Fitting an antibody to the ribonuclease P protein

The surface this antibody covered was built around a strand running into an exposed loop, with helices and a second loop close by. It belonged to the protein component of ribonuclease P from an Actinomycetota bacterium.

Target sequence: MLARDQRLHPRSRVRSTIRHGRRVRSGPIVVHYVPDLARPRAAVVVGRGFGGAVQRHRRQRQVRHALADVWDRLPGGSYVVRALPADATYQELTHSLEAAVSRL

Starting antibody Fv, heavy and light variable domains: VH: EVQLVQSGAEVKKPGSSVKVSCKASGYTLAFFPMHWVRQAPGQSLEWIGYIDLFSGETDYNQKFKNRATLTVDNPTNTAYMELSSLRSEDTAFYYCVNGNPSKYYWGQGTLVTVSS VL: DIQLTQSPSTLSASVGDRVTITCRASESLSDGKKNYLTWFQQKPGKAPKLLMYAASKLASGVPSRFSGSGSGTEFTLTISSLQPDDFATYYCQQTLDERLSFGQGTKVEVK

In silico complex, binder last:
């Protein structure tokens, strides 16, 4: 779970990160990254194509937990992690996220 | 290669304003959030504020909130810091800086001298 | 905002000496995983040069005689055997918050 001070805000920063950040796809996720001097901050996005509200919220929680597991390896800046519509276990999400981060 | 190039030194009178430019070259991506800091001769570094160059969002050190304005001109890949109502205490080197905690890109610095 | 206080303000030393500089923060610079403290070296007329980040990690190209330690609110920069190139002013900086702040500096000068 991401703490409030780990979350990327406001929504204009989230949109800017998606539009202009470095983009790395790894399996069921896409990472958008904008470097900055300060600590990492992240947002998780699950699009309308993923399913209903319950399915989106569950996947959102899974990705947030995976982010917490890799947090100490994140370089400073802004992150948006977008979940693609795909079946994936928690372990597969964590592995994909680690792979994406190593390519930053 | 990422490079930040600032405008040249300026001599200003008290009460006037100065606008320092900082042009990025290499990549457009080098223009993700820009911080401005200053250093009076023989003194410590002092944070002025930052601007997110794509969203235009800013935040300022309270000390400068009513006098400093940070802007960006995206077509020219250039950030600006304007400081108004100048005083002799504003005499300093002004730097633009960005990057991440493991790699900093500093401008070369701009000396602003405020004297009668 | 987060305040950083360095000690000492000035340090006289000779080549070969072990030098230790302390930085204290007004609040913890830890998020439970990392300590968001950076060290810079600055020589007159130059922009600061990155030495250490995340409290203890050497920046690229920095000699191994530089080391950093500490956590939470107290941090140290150590030069194990001072060299002529190391006479400079050293600053700590926090990167926990986007509203950056810096220590007042420690000048290391020839004894």
């Amino acid at each position: 779970m991401l703490a409030r001070d780990q979350r990327l805000h406001p929504r204009s920063r989230v949109r800017s990160t998606i539009r202009h950040g470095r983009r790395v796809r790894s399996g069921p996720i896409v990472v958008h990254y904008v470097p900055d001097l300060a600590r990492p901050r992240a947002a998780v996005v699950v699009g309308r194509g993923f399913g209903g509200a319950v399915q989106r919220h569950r996947r959102q929680r899974q990705v947030r937990h995976a982010l917490a597991d890799v947090w100490d390896r994140l370089p400073g800046g802004s992150y948006v992690v977008r979940a693609l519509p795909a079946d994936a276990t928690y372990q597969e999400l964590t592995h994909s996220l680690e792979a994406a981060v190593s390519r930053l | 290669e990422v490079q930040l190039v600032q405008s040249g030194a300026e001599v200003k009178k008290p009460g006037s304003s100065v606008k320092v430019s900082c042009k990025a070259s290499g990549y457009t991506l080098a223009f993700f959030p820009m911080h401005w800091v200053r250093q009076a001769p023989g003194q410590s570094l002092e944070w002025i504020g930052y601007i997110d160059l794509f969203s235009g969002e800013t935040d300022y050190n309270q000390k400068f909130k009513n006098r400093a304005t940070l802007t960006v001109d995206n077509p020219t890949n250039t950030a600006y810091m304007e400081l108004s109502s100048l005083r002799s205490e504003d005499t300093a080197f002004y730097y633009c800086v960005n990057g991440n905690p493991s790699k900093y890109y500093w401008g070369q610095g701009t000396l602003v001298t405020v004297s009668s | 905002d987060i305040q950083l206080t360095q000690s000492p303000s000035t340090l006289s030393a000779s080549v070969g000496d072990r030098v230790t500089i302390t930085c204290r923060a007004s609040e913890s610079l830890s998020d439970g995983k990392k300590n968001y403290l950076t060290w810079f070296q600055q020589k007159p007329g130059k922009a600061p040069k990155l030495l250490m980040y995340a409290a203890s990690k050497l920046a690229s190209g920095v000699p191994s005689r530089f080391s950093g330690s500490g956590s939470g609110t107290e941090f140290t920069l150590t030069i194990s055997s001072l060299q002529p190139d190391d006479f400079a002013t050293y600053y700590c900086q926090q990167t926990l918050d986007e509203r950056l702040s810096f220590g007042q500096g420690t000048k290391v000068e020839v004894k």

Every structure and every effect on binding described here came from computation, not from an experiment. Residues are numbered sequentially along each chain, rather than by an antibody scheme. Antibody residues are labelled heavy or light, and all others belong to the target. Each step was compared with the baseline, meaning the best design up to that point.

Step 1. The first swaps were heavy L29I + heavy F32L + light D97L. Heavy Phe32 had rested on the target's Val34 and Pro35, light Asp97 had grazed Ala38, and heavy Leu29 had no regular partner. Predicted binding went down, so the starting design remained the baseline. The variant could not be placed reliably on the target. Losing the aromatic ring against Pro35 was one possible cause.

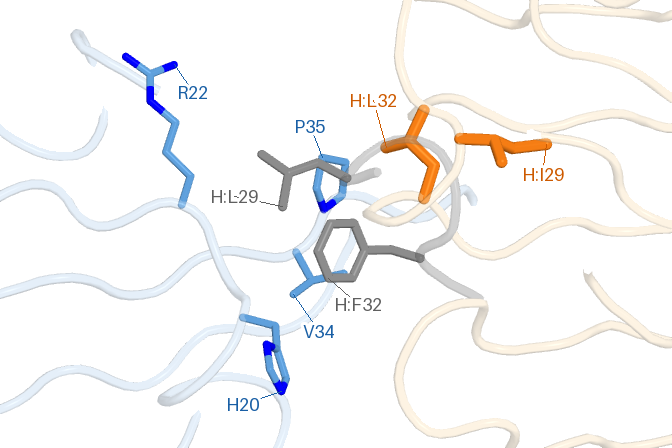
Heavy F32L + heavy L29I near target His20, Arg22, Val34 and Pro35, with old side chains gray, new ones orange and target residues blue. Only one of the repeated predictions is pictured each time, with dashes for its possible hydrogen bonds; only those that persist from model to model count as bonds in the text.

Step 2. Heavy F54Y + heavy S102E changed a ring lying against target His20 and a serine with no lasting contact. The variant's predicted affinity rose above the baseline, and both swaps were carried forward. Heavy Tyr54 stayed on His20, heavy Glu102 reached Pro75, and heavy Asn100 gained a hydrogen bond to Tyr33, though some contacts elsewhere lapsed. Reaching further onto the Pro75 loop may have helped, but neither swap was tested alone.

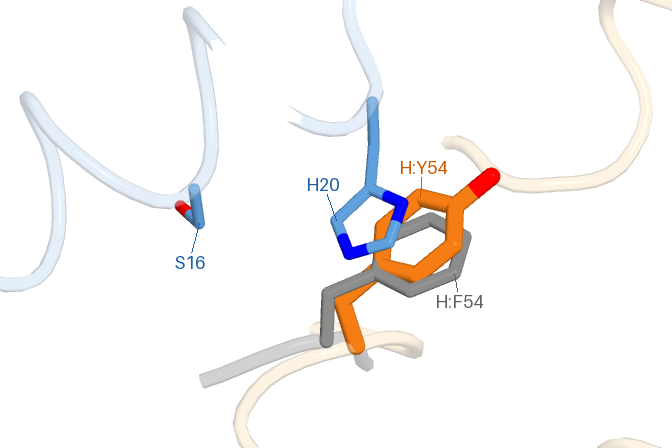
Heavy F54Y beside target Ser16 and His20.

Step 3. Next came heavy F32Y + heavy G99V. The phenylalanine had touched Pro35, and the glycine had made a backbone-to-backbone hydrogen bond with Asp36. In this antibody, the pair severely impaired predicted binding and was dropped. No dependable model of the complex emerged. Glycine lets two backbones approach closely, so a branched valine plausibly crowded the target's loop.

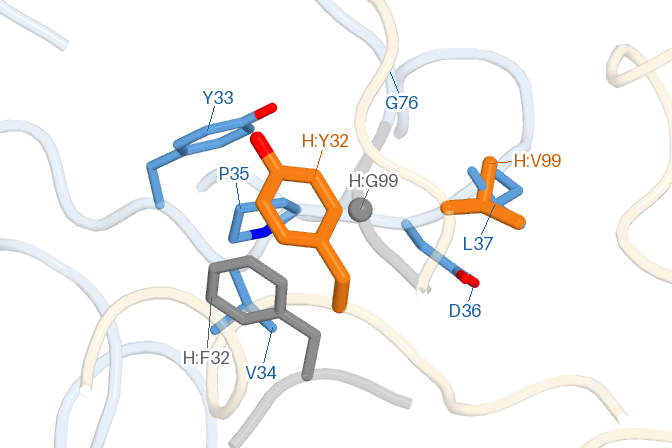
Heavy F32Y + heavy G99V laid onto the earlier design's pose, with target Tyr33 through Leu37 and Gly76.

Step 4. Heavy F32H + light L96Y replaced the ring on Pro35 and a leucine that lay against Arg39 and bonded to it through the backbone. The variant did essentially nothing to computed binding, and the baseline stood. Heavy His32 touched Val34 instead, while light Tyr96 kept the Arg39 contacts and added a hydrogen bond to Asp5. A gain at one site may have offset a loss at the other.

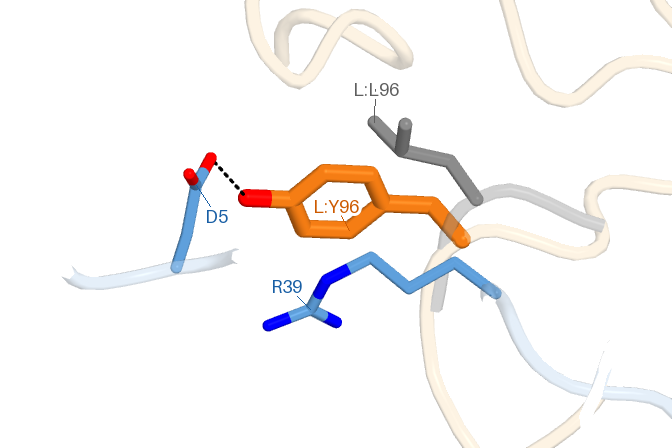
Light L96Y with target Asp5 and Arg39.

Step 5. This step combined heavy H35N + heavy E102F + light D31L. Heavy His35 had hydrogen-bonded to Asp36 and touched Leu37, heavy Glu102 had met Pro75, and light Asp31 had hydrogen-bonded to Trp71. Predicted binding fell sharply, and the swaps were discarded. There was no trustworthy pose to inspect, but disturbing hydrogen bonds from both chains at once was a reasonable suspect.

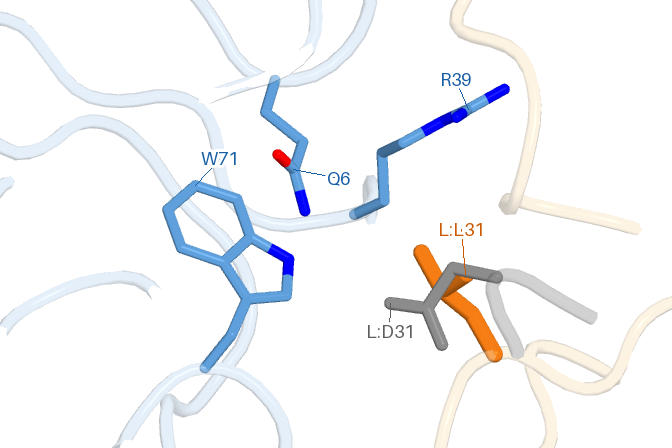
Light D31L near target Gln6, Arg39 and Trp71.

Step 6. Heavy H35D + heavy P101D put acids in place of the histidine on Asp36 and Leu37 and the proline on Leu37 and Gly76. Modelled affinity sank below the baseline, which was kept. The antibody adopted a different pose, with heavy Asp35 forming a salt bridge to Arg19 and heavy Asp101 a hydrogen bond to His20. The acidic Asp36 and greasy Leu37 of the original site probably made poor neighbours for new negative charges.

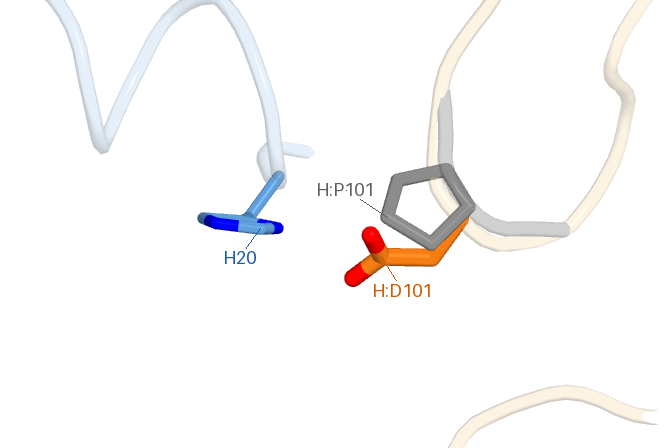
Heavy P101D beside target His20, with the old binder laid onto the new pose.

Step 7. In heavy L29F + heavy N100R, the leucine had no regular partner, whereas the asparagine had hydrogen-bonded to Tyr33 and touched Gly76. Together the swaps impaired predicted binding and were set aside. Heavy Phe29 found no partner either, and heavy Arg100 lay on Pro35. Despite some new contacts, heavy Glu102 left Pro75 and light Asp31 lost its bond to Trp71, suggesting that the bulkier residues shifted the fit.

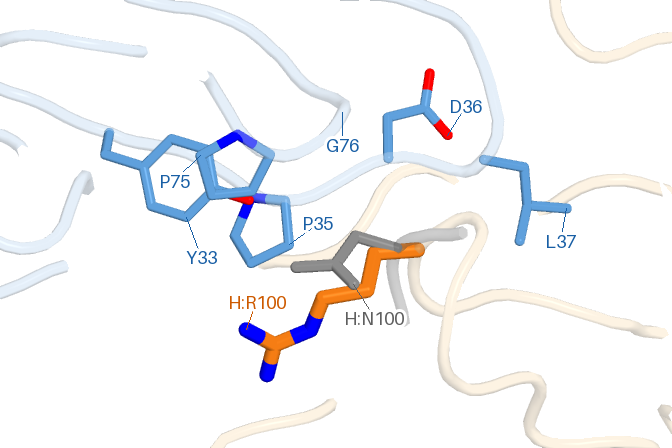
Heavy N100R among target Tyr33, Pro35, Pro75 and Gly76.

Step 8. Heavy F32V + heavy H35M + light K33M altered the ring on Pro35, the histidine on Asp36 and Leu37, and a lysine that only brushed Asp72. The variant greatly reduced expected binding and was not kept. Its position on the target was uncertain. Methionine could hardly reproduce the histidine's hydrogen bond, and valine offered less surface than a ring, so either might have contributed.

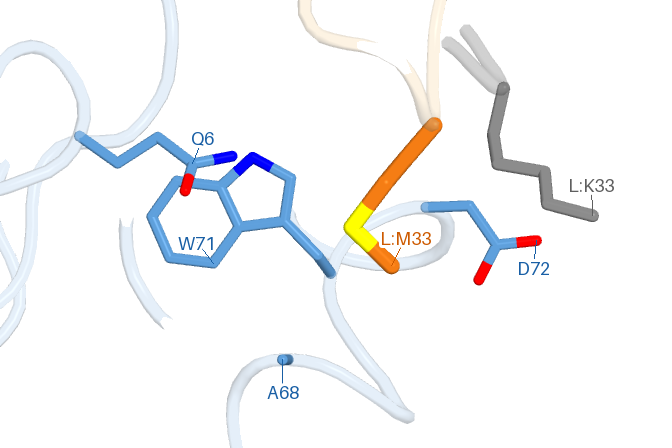
Light K33M near target Gln6, Ala68, Trp71 and Asp72.

Step 9. The swaps here were heavy G99D + light Y36F + light D97Y. The glycine had bonded to the Asp36 backbone, the tyrosine had covered Arg39 and Pro40, and the aspartate had skimmed Leu37, Ala38 and Arg41. Computed binding dropped steeply, leaving the baseline unchanged. No convincing pose was found. As in step 3, a side chain at heavy position 99 may have lacked room, and this one also brought like charge toward Asp36.

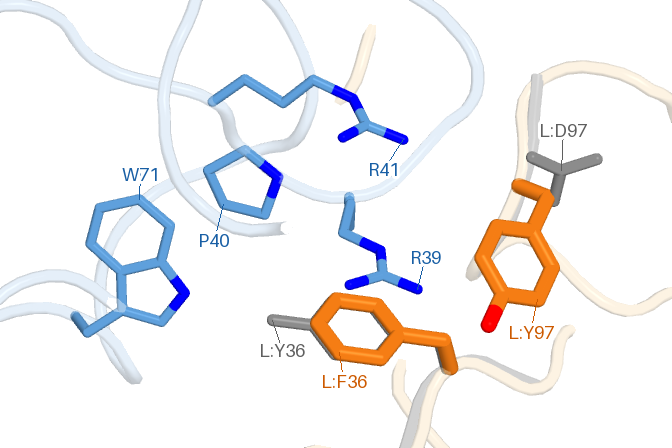
Light Y36F + light D97Y laid onto the earlier design's pose, with target Arg39, Pro40, Arg41 and Trp71.

Step 10. Heavy D52M + heavy N100A + light L96Y replaced an aspartate by then only grazing Arg13, the asparagine on Tyr33 and Gly76, and the leucine on Arg39. Predicted affinity climbed, and this variant became the baseline. Heavy Met52 lay against Arg13, heavy Ala100 gave up the Tyr33 bond, and light Tyr96 again linked Asp5 and Arg39. Light Glu98 also gained a salt bridge to Arg13. Methionine may have suited the arginine's hydrocarbon stem, and tyrosine had the length and hydroxyl to reach Asp5, but the credit could not be divided.

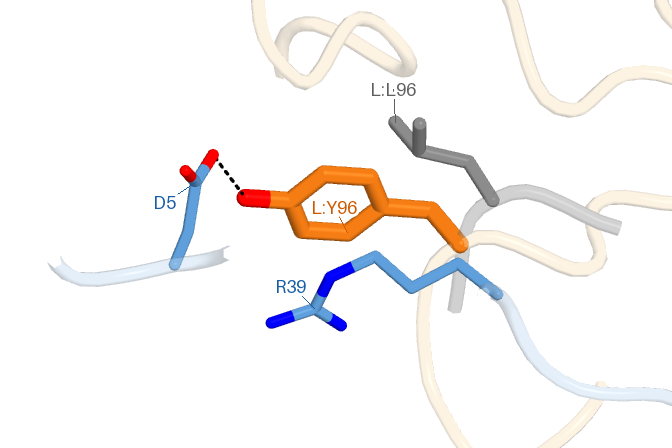
Light L96Y alongside target Asp5 and Arg39.

Step 11. Heavy F32Y + heavy N98V + heavy Y104E changed the ring on Pro35, an asparagine just within reach of Leu37, and a tyrosine resting on Leu37. Introduced together, they improved modelled binding and were carried forward. Heavy Tyr32 covered both Val34 and Pro35, heavy Glu104 still touched Leu37, and heavy Val98 had no lasting contact. Heavy Gly99 regained its backbone bond to Asp36, so the gain may have come from better seating along this stretch. The result also pointed to heavy G99V as the likelier problem in step 3.

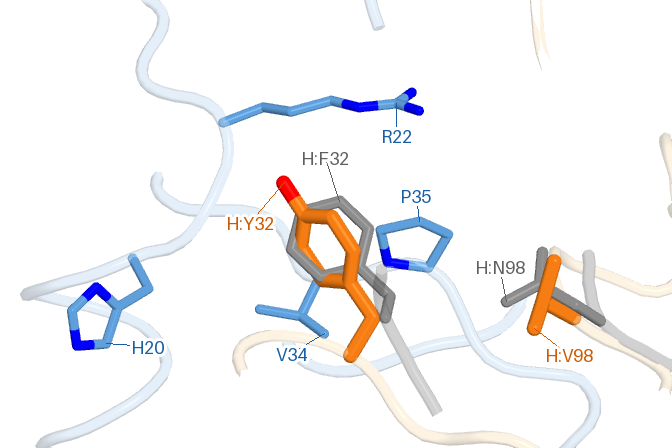
Heavy F32Y + heavy N98V with target His20, Arg22, Val34 and Pro35.

Step 12. Next was heavy P33K + light Y36E + light K57Y. The proline had touched Asp36, the tyrosine had covered Arg39 and Pro40 while bonding to Trp71, and the lysine had bonded to the Asp72 backbone. The variant made almost no difference to predicted binding and was not adopted. Heavy Lys33 formed a salt bridge with Asp36 but sat near the positive Arg13, which may have cancelled the benefit. Light Glu36 kept only Arg39, and light Tyr57 had no regular partner.

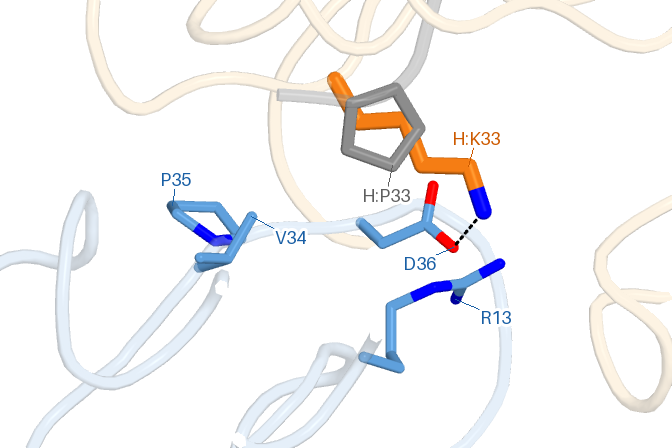
Heavy P33K among target Arg13, Val34, Pro35 and Asp36.

Step 13. Light K34L + light E98I exchanged two charged residues for hydrophobic ones. The lysine had bonded to the backbones of Asp72 and Leu74, and the glutamate had touched Ala38 and formed salt bridges with Arg13 and Arg41. Computed binding stayed put, as did the baseline. Light Leu34 rested on Asp72, and light Ile98 on Asp36 and Ala38. The polar links were perhaps worth no more than this packing, since charged groups must shed water to pair up.

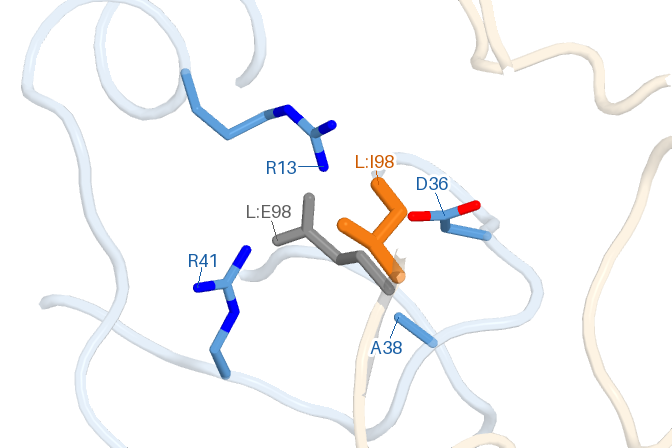
Light E98I with target Arg13, Asp36, Ala38 and Arg41.

Step 14. Heavy Y27L + light Y36N + light D97N replaced a tyrosine on Pro35, the tyrosine on Arg39, Pro40 and Trp71, and an aspartate brushing Ala38 and Arg39. Expected affinity stayed about level with the baseline, which was retained. Heavy Leu27 lost touch with the target, light Asn36 held only Arg39, and light Asn97 remained marginal. Light Lys34 picked up Pro40, so neighbours may have compensated for the missing rings.

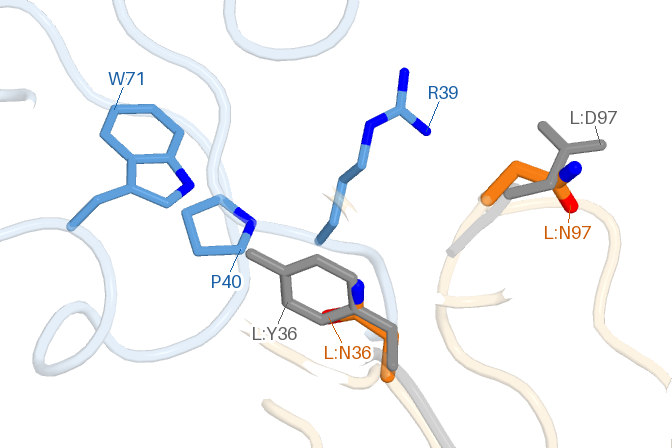
Light Y36N + light D97N near target Arg39, Pro40 and Trp71.

Step 15. Heavy Y27F + heavy Y54L + light Y36F revisited those two tyrosines along with the one on His20. These swaps weakened predicted binding and were left behind. Heavy Phe27 lost Pro35, light Phe36 lost the Trp71 bond, and heavy Leu54 still met His20. Heavy Gly99 also lost its bond to Asp36. Because step 14 had tolerated changes at the other two positions, removing the ring beside His20 was the likeliest cause.

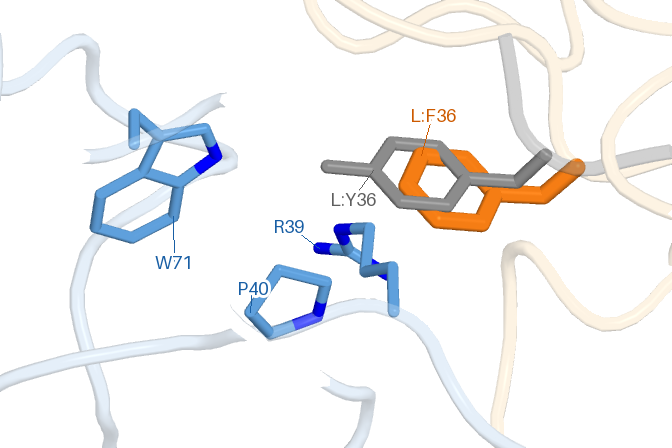
Light Y36F beside target Arg39, Pro40 and Trp71.

Step 16. Heavy P33L + heavy E57L + light Y96N changed the proline on Asp36, a glutamate salt-bridged to Arg13, and the tyrosine linking Asp5 and Arg39. The variant reduced modelled binding, so the baseline held. Heavy Leu33 added a backbone bond to Pro35, but heavy Leu57 only skimmed the Arg13 helix. Light Asn96 bonded to Arg39 and Arg41 without reaching Asp5. Losing the salt bridge and the tyrosine's reach may have outweighed the new bonds.

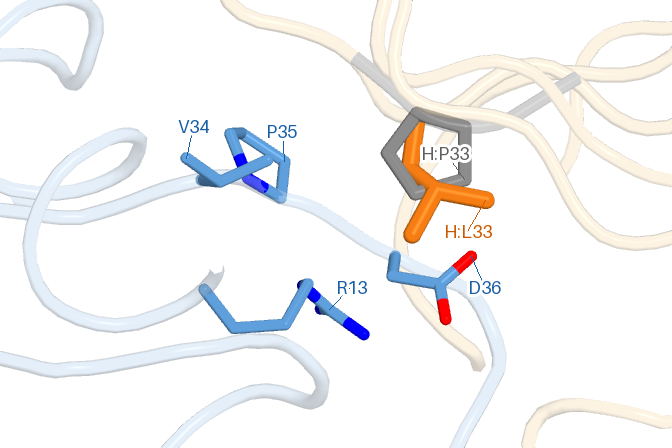
Heavy P33L with target Arg13, Val34, Pro35 and Asp36.

Step 17. This step tried heavy G99S + light D31W + light K57W. The glycine had bonded to the backbones of Asp36 and Leu37, the aspartate had touched Gln6 and bonded to Trp71, and the lysine had bonded to the Asp72 backbone. Predicted binding plunged, and the swaps were rejected. Heavy Ser99 pressed on Asp36 and Leu37 without the backbone bonds, light Trp31 lay on Ala3 and Gln6, and light Trp57 made no lasting contact. Even serine may have been too large, although both tryptophans also cost hydrogen bonds.

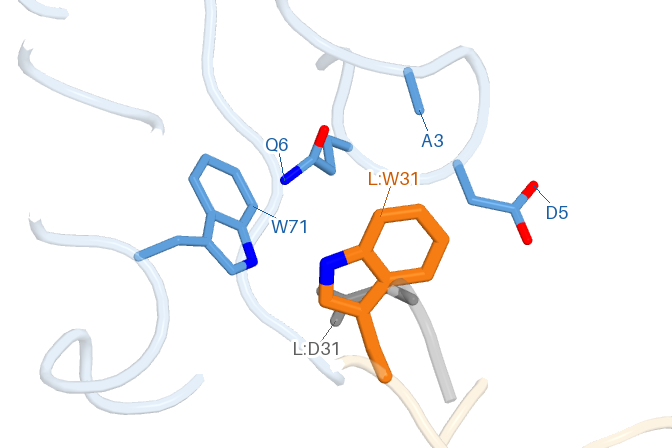
Light D31W among target Ala3, Asp5, Gln6 and Trp71.

The best design overall was the one from step 11, which was predicted to bind far better than the starting antibody. It carried F32Y + D52M + F54Y + N98V + N100A + S102E + Y104E in the heavy chain and L96Y in the light chain.

Final design: VH: EVQLVQSGAEVKKPGSSVKVSCKASGYTLAFYPMHWVRQAPGQSLEWIGYIMLYSGETDYNQKFKNRATLTVDNPTNTAYMELSSLRSEDTAFYYCVVGAPEKEYWGQGTLVTVSS VL: DIQLTQSPSTLSASVGDRVTITCRASESLSDGKKNYLTWFQQKPGKAPKLLMYAASKLASGVPSRFSGSGSGTEFTLTISSLQPDDFATYYCQQTYDERLSFGQGTKVEVK

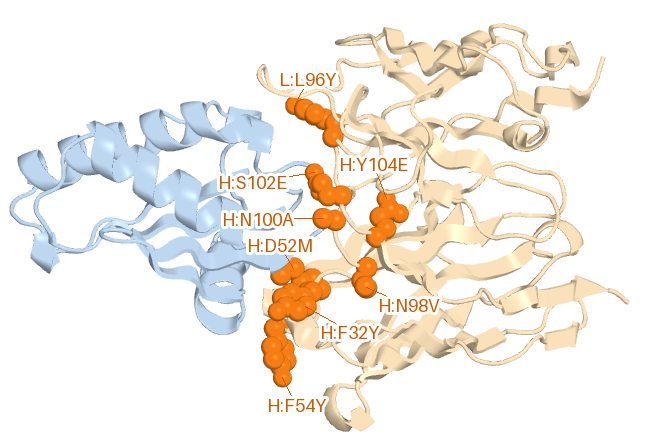
The whole final complex, with the target pale blue, the binder pale orange and side chains that differ from the start as orange spheres.

The predictions favored a close fit along the target's Val34 to Arg39 stretch. Heavy Gly99 paired with the backbone of Asp36 and Leu37, and every variant that gave it a side chain fared far worse. Heavy His35 supplied a hydrogen bond to Asp36, and no variant replacing it held level. An aromatic ring at heavy position 32 suited Val34 and Pro35, while heavy Pro101, light Thr95 and light Leu100 helped enclose Leu37.

Around that core, the predictions favored a tyrosine at heavy position 54 against His20, a methionine and a glutamate at heavy positions 52 and 57 against Arg13, a tyrosine at light position 96 reaching Asp5, and a small hydrogen-bonding residue at light position 31 for Trp71. Light positions 34 and 98 appeared more forgiving, as did light 36 in some combinations. Since swaps always came in groups, these preferences remained inferences. The changes to avoid were crowding the central backbone pairing, putting acids at heavy positions 35 and 101, and trading the rings at heavy positions 32 and 54 for aliphatic side chains.